# Minibinder design against an antitoxin SocA-like protein

The target is a bacterial antitoxin SocA-like Panacea domain-containing protein.

Target sequence: MANKFLLPVYKKVFGESFSYGRFEDRLKMQKMVYLLQEEGVNIGHYGFDWYKHGPYSQVLLDDMYMENGTACMGLNYTPEAEQRIERLKEIFSDADAKEKYGVKNWTECLASIHFLRMKEMGSNASEEEILQVLTDRKPHLNDDALNRKAYRLIENLAM

Starting binder sequence: DETIRLTHALQRALLIAYEKLKAKYGKKSERTKALKEKREDLMEEIDKATDANDLKLAKKLEKKIDKVTRKVSRGEFKN

This is the structural model for those sequences.
């Protein structure tokens, strides 16, 4: 089933139109939808597994393919969904993260930390343990200060 | 377009093969883990072909992936 929320929400969060042909866009969509879904935004019901680039859903990729090239329609959002979408937009727009990681790697960092904390390692894992696993699996995400900022941002999303 | 259609079909073919092994041997079996790693490597190449709009590369990947999926179907995929 096609998902009419993908393209307009992507545009709202990233300020640019989605293109299936761009790897960066496919990756950013995966991480955006993962985080919105985990915050309770009714964007879909995708199951995510850990793959080379962190949380990934093949069903979501299928929906991206189905939606590619369709008109990006305006949607009405509940106040709660809008607040969460705007919060994520602000997080993804971090200037220091854009400079050092770029938006693609920053979304990967955020989603990966969320997945490790909430899906894989559980409440007993410390920040240090989670960030160690992150850097062990993802050497390209090796900025300690940014990774700690991401952890704080993800920790606060749960609130 | 034709490159995107083919690369998307290849992504689906790899998923189907992985799900077959996972259903038969379980997620933690050595065969299933090996296919997961192989799939992840091939997904990187598929992404490169999609990003470059490289139909020639996509067709080369199709041949590689057909070999993987046939081995899975025949019960011949091993670590």
């Amino acid at each position: 089933m096609a998902n009419k929320f993908l393209l307009p929400v992507y545009k709202k969060v990233f300020g640019e139109s989605f293109s299936y042909g761009r790897f960066e866009d496919r990756l950013k969509m995966q991480k955006m939808v993962y985080l919105l879904q985990e915050e309770g935004v009714n964007i879909g019901h995708y199951g995510f597994d850990w793959y080379k680039h962190g949380p990934y859903s093949q069903v979501l990729l299928d929906d991206m393919y189905m939606e590619n090239g369709t008109a990006c329609m305006g949607l009405n959002y509940t106040p709660e969904a809008e607040q969460r979408i705007e919060r994520l937009k602000e997080i993804f727009s971090d200037a220091d993260a854009k400079e050092k990681y770029g938006v693609k790697n920053w979304t990967e960092c955020l989603a990966s930390i969320h997945f490790l904390r909430m899906k894989e390692m559980g409440s007993n894992a410390s920040e240090e343990e989670i960030l160690q696993v992150l850097t062990d699996r993802k050497p390209h995400l090796n900025d300690d200060a940014l990774n700690r900022k991401a952890y704080r941002l993800i920790e606060n999303l749960a609130m | 377009d034709e490159t995107i259609r083919l690369t998307h079909a290849l992504q689906r073919a790899l998923l189907i093969a992985y799900e077959k092994l996972k259903a038969k041997y379980g997620k933690k079996s050595e065969r299933t883990k090996a296919l997961k790693e192989k799939r992840e490597d091939l997904m990187e190449e598929i992404d490169k072909a999609t990003d470059a709009n490289d139909l020639k590369l996509a067709k080369k990947l199709e041949k590689k992936i057909d070999k993987v999926t046939r081995k899975v179907s025949r019960g011949e995929f091993k670590n």

All structures and binding effects described here come from computation rather than measurement.

## The binder's first helix

The first mutant changes binder aspartate 1 to asparagine and leucine 15 to glutamine, and is predicted to bind better than the starting design. Position 1, in a loop, makes no lasting contact either way. On helix 1, Gln15 lies against the target's Gln58 as leucine did, and may better suit that polar neighbour. Binder Arg39 meanwhile loses its hydrogen bonds to the target's Tyr51 and Gln58. This mutant becomes the running best.

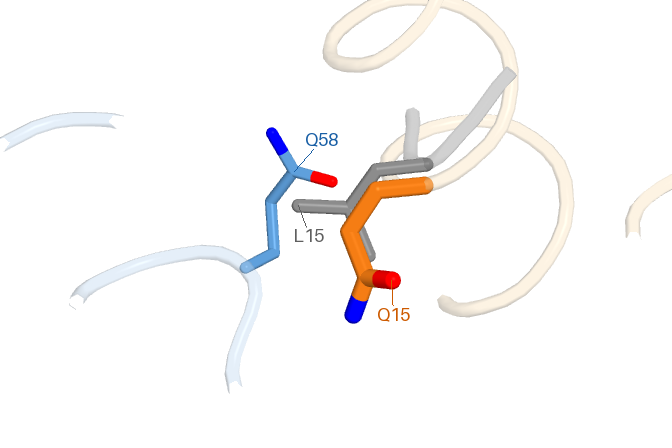
Leucine 15 to glutamine beside target Gln58, with the old side chain gray, the new one orange and target residues blue. In every panel, a dashed line is a polar contact in that particular model; the description keeps to bonds found in a majority of the models.

Engineered into the running best, glutamine 11 to phenylalanine and lysine 28 to aspartate tighten predicted binding. Phe11 gives up a hydrogen bond to the target's Tyr56 but still rests on its Leu61, a natural partner for a nonpolar ring. Nearby, binder His8 gains packing and a hydrogen bond with target Tyr20. Loop position 28 stays off the interface, though its charge reversal could contribute. Both replacements are carried forward.

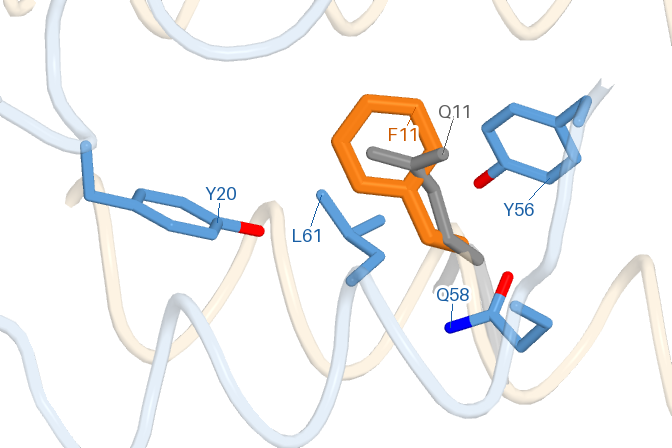
Glutamine 11 to phenylalanine, with target Tyr20, Tyr56, Gln58 and Leu61.

With isoleucine 4 to methionine and phenylalanine 11 to tryptophan, modelled recognition of the target is far poorer than in the running best. Met4 keeps contact with the target's Tyr20 but loses Tyr65. Trp11 reaches target Arg26 as well as Leu61, while binder His8 stops packing against target Tyr20 and Leu61. The larger ring may crowd its neighbour, although either replacement could be responsible.

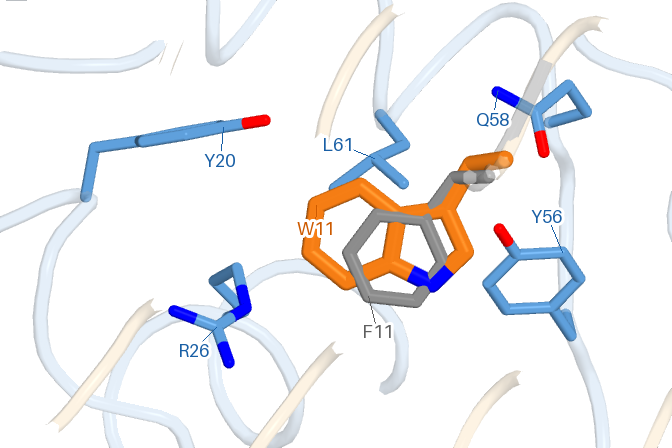
Phenylalanine 11 to tryptophan, with target Tyr20, Arg26, Tyr56, Gln58 and Leu61.

## The second helix and the target's Tyr51 loop

Upon changing lysine 36 to glutamate and methionine 43 to alanine, both on helix 2, the complex is expected to form less readily. Lys36 donates a hydrogen bond to the backbone of target Trp50, which glutamate cannot do; Glu36 settles against target Tyr51 instead. Methionine spans the target's Tyr51 and Tyr56, whereas the short alanine reaches only Tyr51.

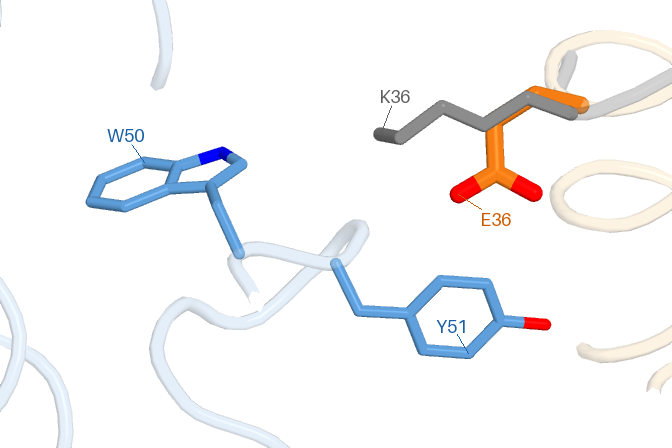
Lysine 36 to glutamate, with target Trp50 and Tyr51.

The mutant with glutamate 40 to lysine and glutamate 44 to asparagine is predicted to be a far worse binder than the running best. Glu40 hydrogen-bonds to the backbone of target Lys52, and Glu44 forms a salt bridge with its side chain. Lys40 still packs there but bonds through its own backbone to target Tyr51, while Asn44 only grazes Lys52. Binder Lys36 also loses its backbone bond. Trading two acids for a net positive charge probably suits a target lysine poorly.

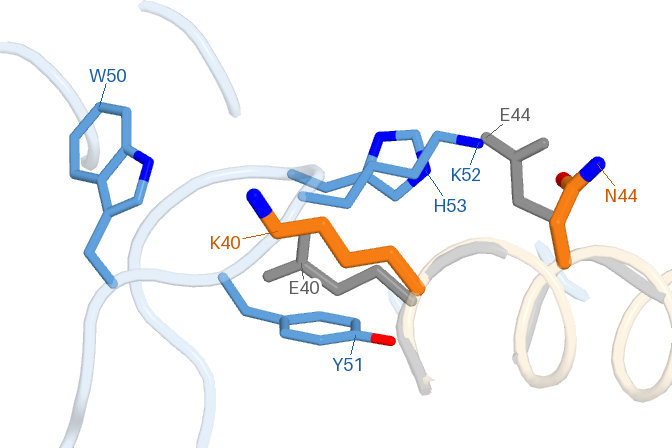
Glutamate 40 to lysine and glutamate 44 to asparagine, with target Trp50, Tyr51, Lys52 and His53.

Introducing arginine 39 to alanine and glutamate 44 to aspartate roughly preserves computed binding. Arg39 only brushes the target's Tyr56 and Gln58, so alanine has little to lose. Asp44 retains the salt bridge to target Lys52 and adds a hydrogen bond to His53, suggesting that a shorter acid can serve here. Binder Gln15 and Lys36 gain contact with target Tyr51, but the running best stays unchanged.

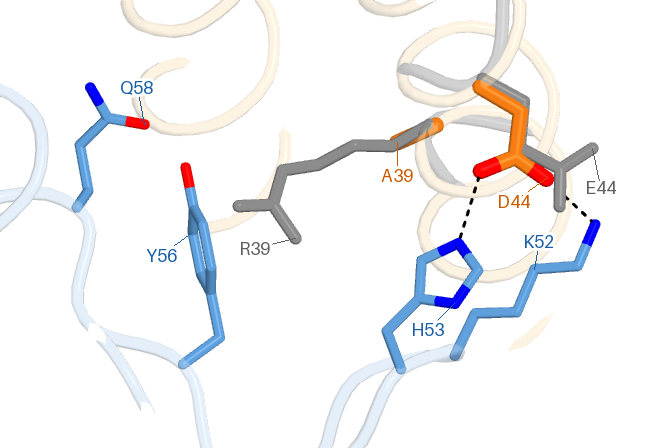
Arginine 39 to alanine and glutamate 44 to aspartate, with target Lys52, His53, Tyr56 and Gln58.

In the mutant carrying lysine 36 to methionine and methionine 43 to tryptophan, predicted recognition is poorer than in the running best. Met36 has no donor for the target's Trp50 backbone and lies against Tyr51 instead. Trp43 touches the same target tyrosines as methionine, so its bulk brings no new partner to offset the missing bond.

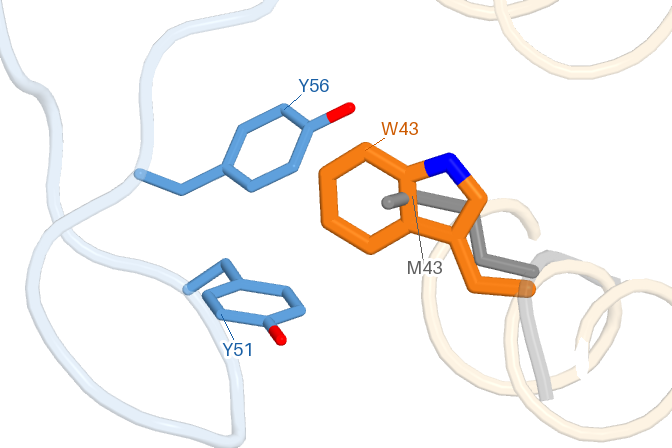
Methionine 43 to tryptophan, with target Tyr51 and Tyr56.

## Polar side chains across both helices

Upon changing histidine 8 and lysine 36 to phenylalanine, the modelled complex forms far less readily. His8 hydrogen-bonds to the target's Tyr20 and Asp62 while packing among Tyr20, Leu61, Asp62 and Tyr65. Phenylalanine lacks the ring nitrogens for those bonds and touches only Asp62 and Tyr65. Phe36 likewise exchanges the bond to target Trp50 for packing on Tyr51.

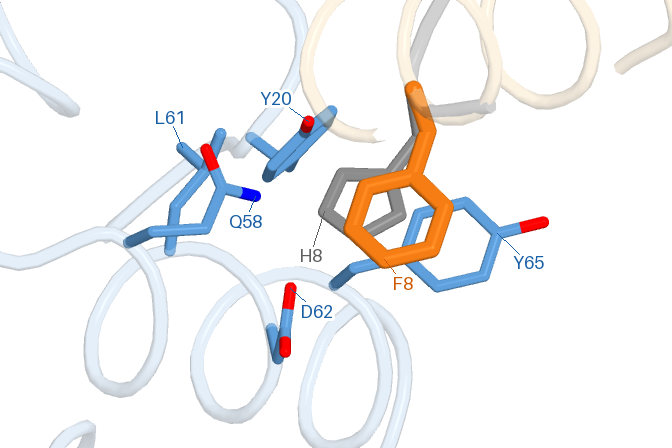
Histidine 8 to phenylalanine, with target Tyr20, Gln58, Leu61, Asp62 and Tyr65.

Against this target, the mutant with glutamate 40 to serine and threonine 50 to isoleucine is a worse predicted binder than the running best. Serine appears too short to bond to the target's Lys52 backbone, and only skims Tyr51 and Lys52. Farther along helix 2, Ile50 meets target Gly21 and Arg26 as threonine did, but binder His8 loses its packing against target Tyr20 and Leu61.

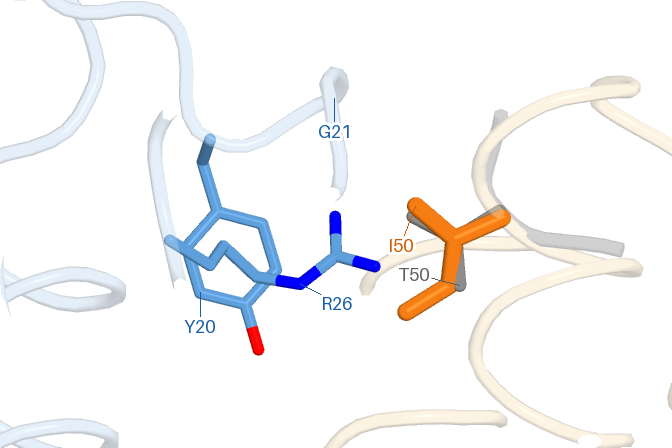
Threonine 50 to isoleucine, with target Tyr20, Gly21 and Arg26.

Built into the running best, lysine 36 to arginine and arginine 39 to tryptophan loosen computed binding. Arg36 keeps the hydrogen bond to the target's Trp50 backbone, and Trp39 adds packing against its Tyr51 and Tyr56. These contacts look favorable and do not explain the decline.

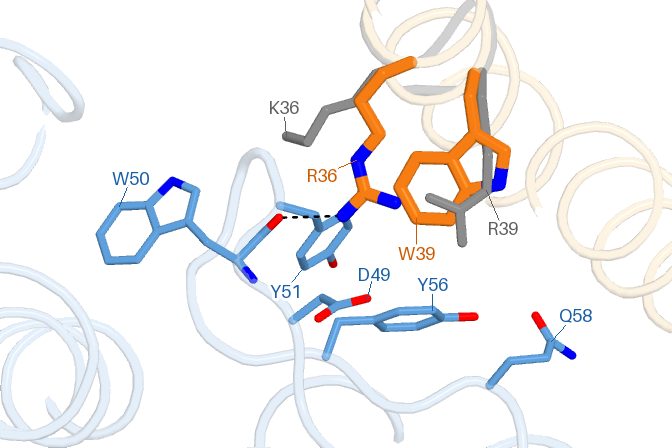
Lysine 36 to arginine and arginine 39 to tryptophan, with target Asp49, Trp50, Tyr51, Tyr56 and Gln58.

## Around the target's Phe23 and Arg26

With methionine 43 to glutamine and aspartate 51 to phenylalanine, predicted recognition falls far below that of the running best. Gln43 gains a hydrogen bond to target Tyr51 but loses Tyr56. Binder Asp51 bonds to the target's Phe23 backbone and pairs with its Arg26; phenylalanine can do neither and touches only Arg22. Binder Thr50 also loses its packing on Arg26. This positively charged patch probably prefers an acid.

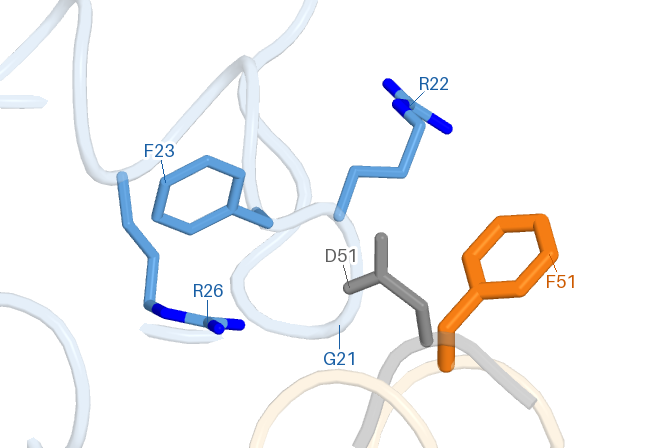
Aspartate 51 to phenylalanine, with target Gly21, Arg22, Phe23 and Arg26.

Upon changing aspartate 47 to glutamate and threonine 50 to leucine, the complex is predicted to form less readily. Glu47 stays against target Phe23 but, despite keeping the charge, loses the salt bridge to Arg26. Leu50 extends to target Tyr20, and binder His8 again stops packing against Tyr20 and Leu61. A larger residue at 50 may disturb the histidine's fit.

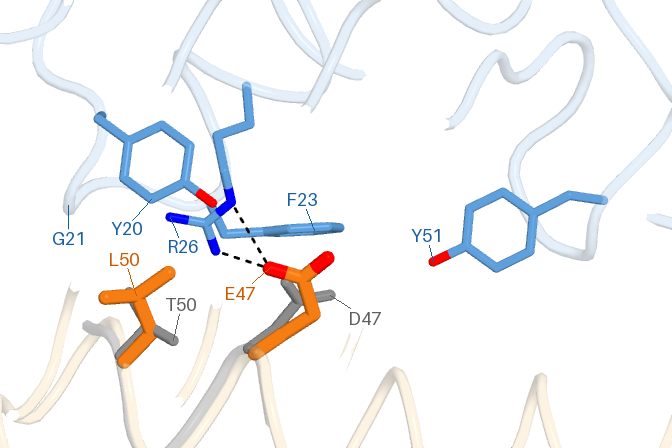
Aspartate 47 to glutamate and threonine 50 to leucine, with target Tyr20, Gly21, Phe23, Arg26 and Tyr51.

The mutant with phenylalanine 11 to threonine and aspartate 47 to tyrosine is expected to bind about as well as the running best, which stays in place. Thr11 keeps contact with target Leu61 and adds a hydrogen bond to Gln58. Tyr47 forfeits the Arg26 salt bridge but packs against target Phe23 and Tyr51. Binder Glu44 shifts from its salt bridge with target Lys52 to a bond with His53, and binder Met43 loses target Tyr56. Gains and losses may cancel.

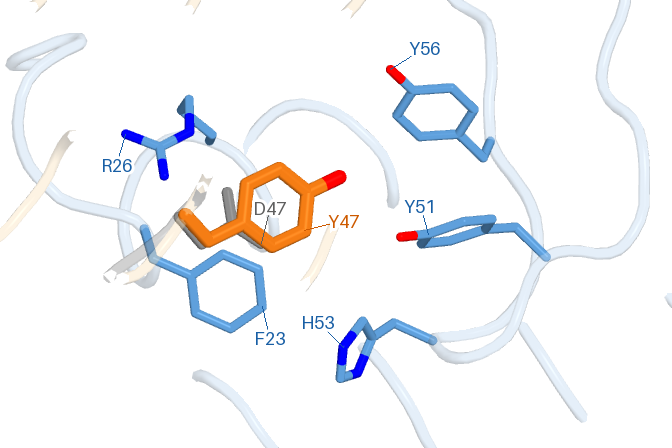
Aspartate 47 to tyrosine, with target Phe23, Arg26, Tyr51, His53 and Tyr56.

## The interface rim and the pocket by Tyr20

Introduced together, threonine 3 to valine and arginine 39 to valine tighten predicted binding. Neither valine makes lasting contact with the target, so the effect is probably indirect. Binder Gln15 gains a hydrogen bond to target Tyr51 and binder Lys36 packs against that ring, as also happens with Ala39. On helix 1, Ile4 picks up target Gly21 as binder Thr50 loses it. Alanine's mutant shows no predicted gain, so shortening residue 39 may not be the whole explanation. This mutant becomes the running best.

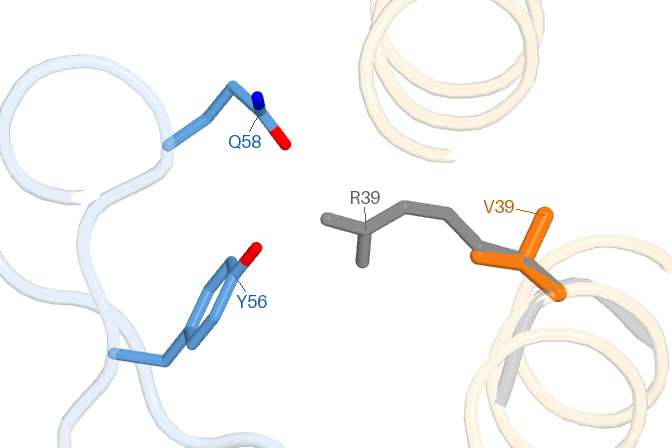
Arginine 39 to valine, with target Tyr56 and Gln58.

In the mutant with arginine 5 to proline and histidine 8 to phenylalanine, computed recognition is poorer than in the running best. Position 5 only grazes target Tyr65 either way, but proline lacks a backbone NH and may distort helix 1. Phe8 again forfeits the hydrogen bonds to target Tyr20 and Asp62, and binder Thr50 loses its bond to target Arg26.

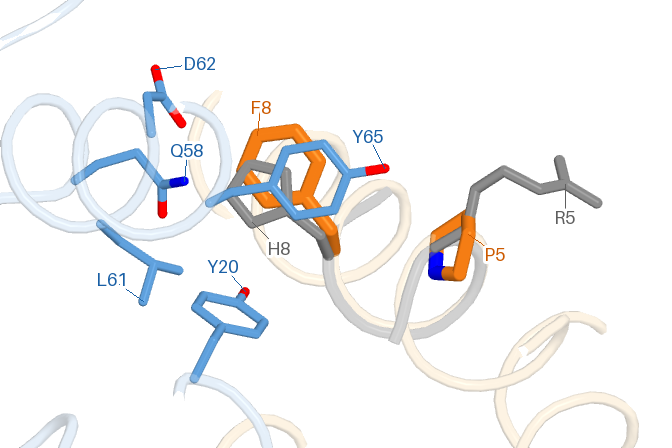
Arginine 5 to proline and histidine 8 to phenylalanine, with target Tyr20, Gln58, Leu61, Asp62 and Tyr65.

Upon changing lysine 36 to histidine and threonine 50 to phenylalanine, the complex is expected to form far less readily. His36 preserves lysine's contacts with target Trp50 and Tyr51. Phe50 reaches target Tyr20 and Gly21 but lacks the hydroxyl that bonds to Arg26. Binder Asp51 gains a salt bridge to that arginine, yet His8 loses its packing against target Tyr20 and Leu61, as with Ile50 and Leu50, which suggests crowding.

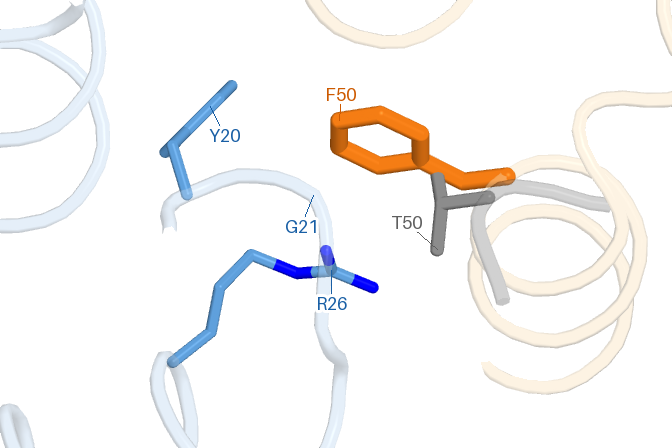
Threonine 50 to phenylalanine, with target Tyr20, Gly21 and Arg26.

## What the target wants from a binder

The best design overall carries Asn1, Val3, Phe11, Gln15, Asp28 and Val39. It is predicted to bind far better than the start, with a confidently modelled interface.

Final binder sequence: NEVIRLTHALFRALQIAYEKLKAKYGKDSERTKALKEKVEDLMEEIDKATDANDLKLAKKLEKKIDKVTRKVSRGEFKN

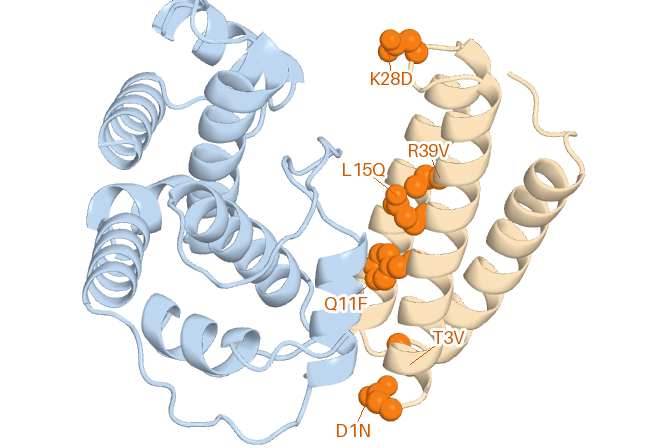
The whole final complex, with the target pale blue, the binder pale orange and side chains that differ from the start as orange spheres.

Because replacements come in pairs, individual preferences remain inferences. On helix 1, the predictions favor histidine at 8, bonded to target Tyr20 and Asp62, flanked by isoleucine at 4 and phenylalanine at 11, where threonine may also serve. Glutamine at 15 offers a hydrogen bond to target Tyr51, and binder Lys22 pairs with target Asp49.

On helix 2, they favor lysine at 36 and glutamate at 40 to bond the target's loop backbone, a small nonpolar residue at 39, methionine at 43 against the target's tyrosines, and an acid at 44 near target Lys52. Beside target Phe23 and Arg26, they favor threonine at 50 and aspartate at 47 and 51, with tyrosine a possible alternative at 47.

They argue against larger hydrophobic residues at 50, tryptophan at 11, positive charge facing target Lys52, and phenylalanine in place of the hydrogen-bonding side chains at 8, 36 or 51.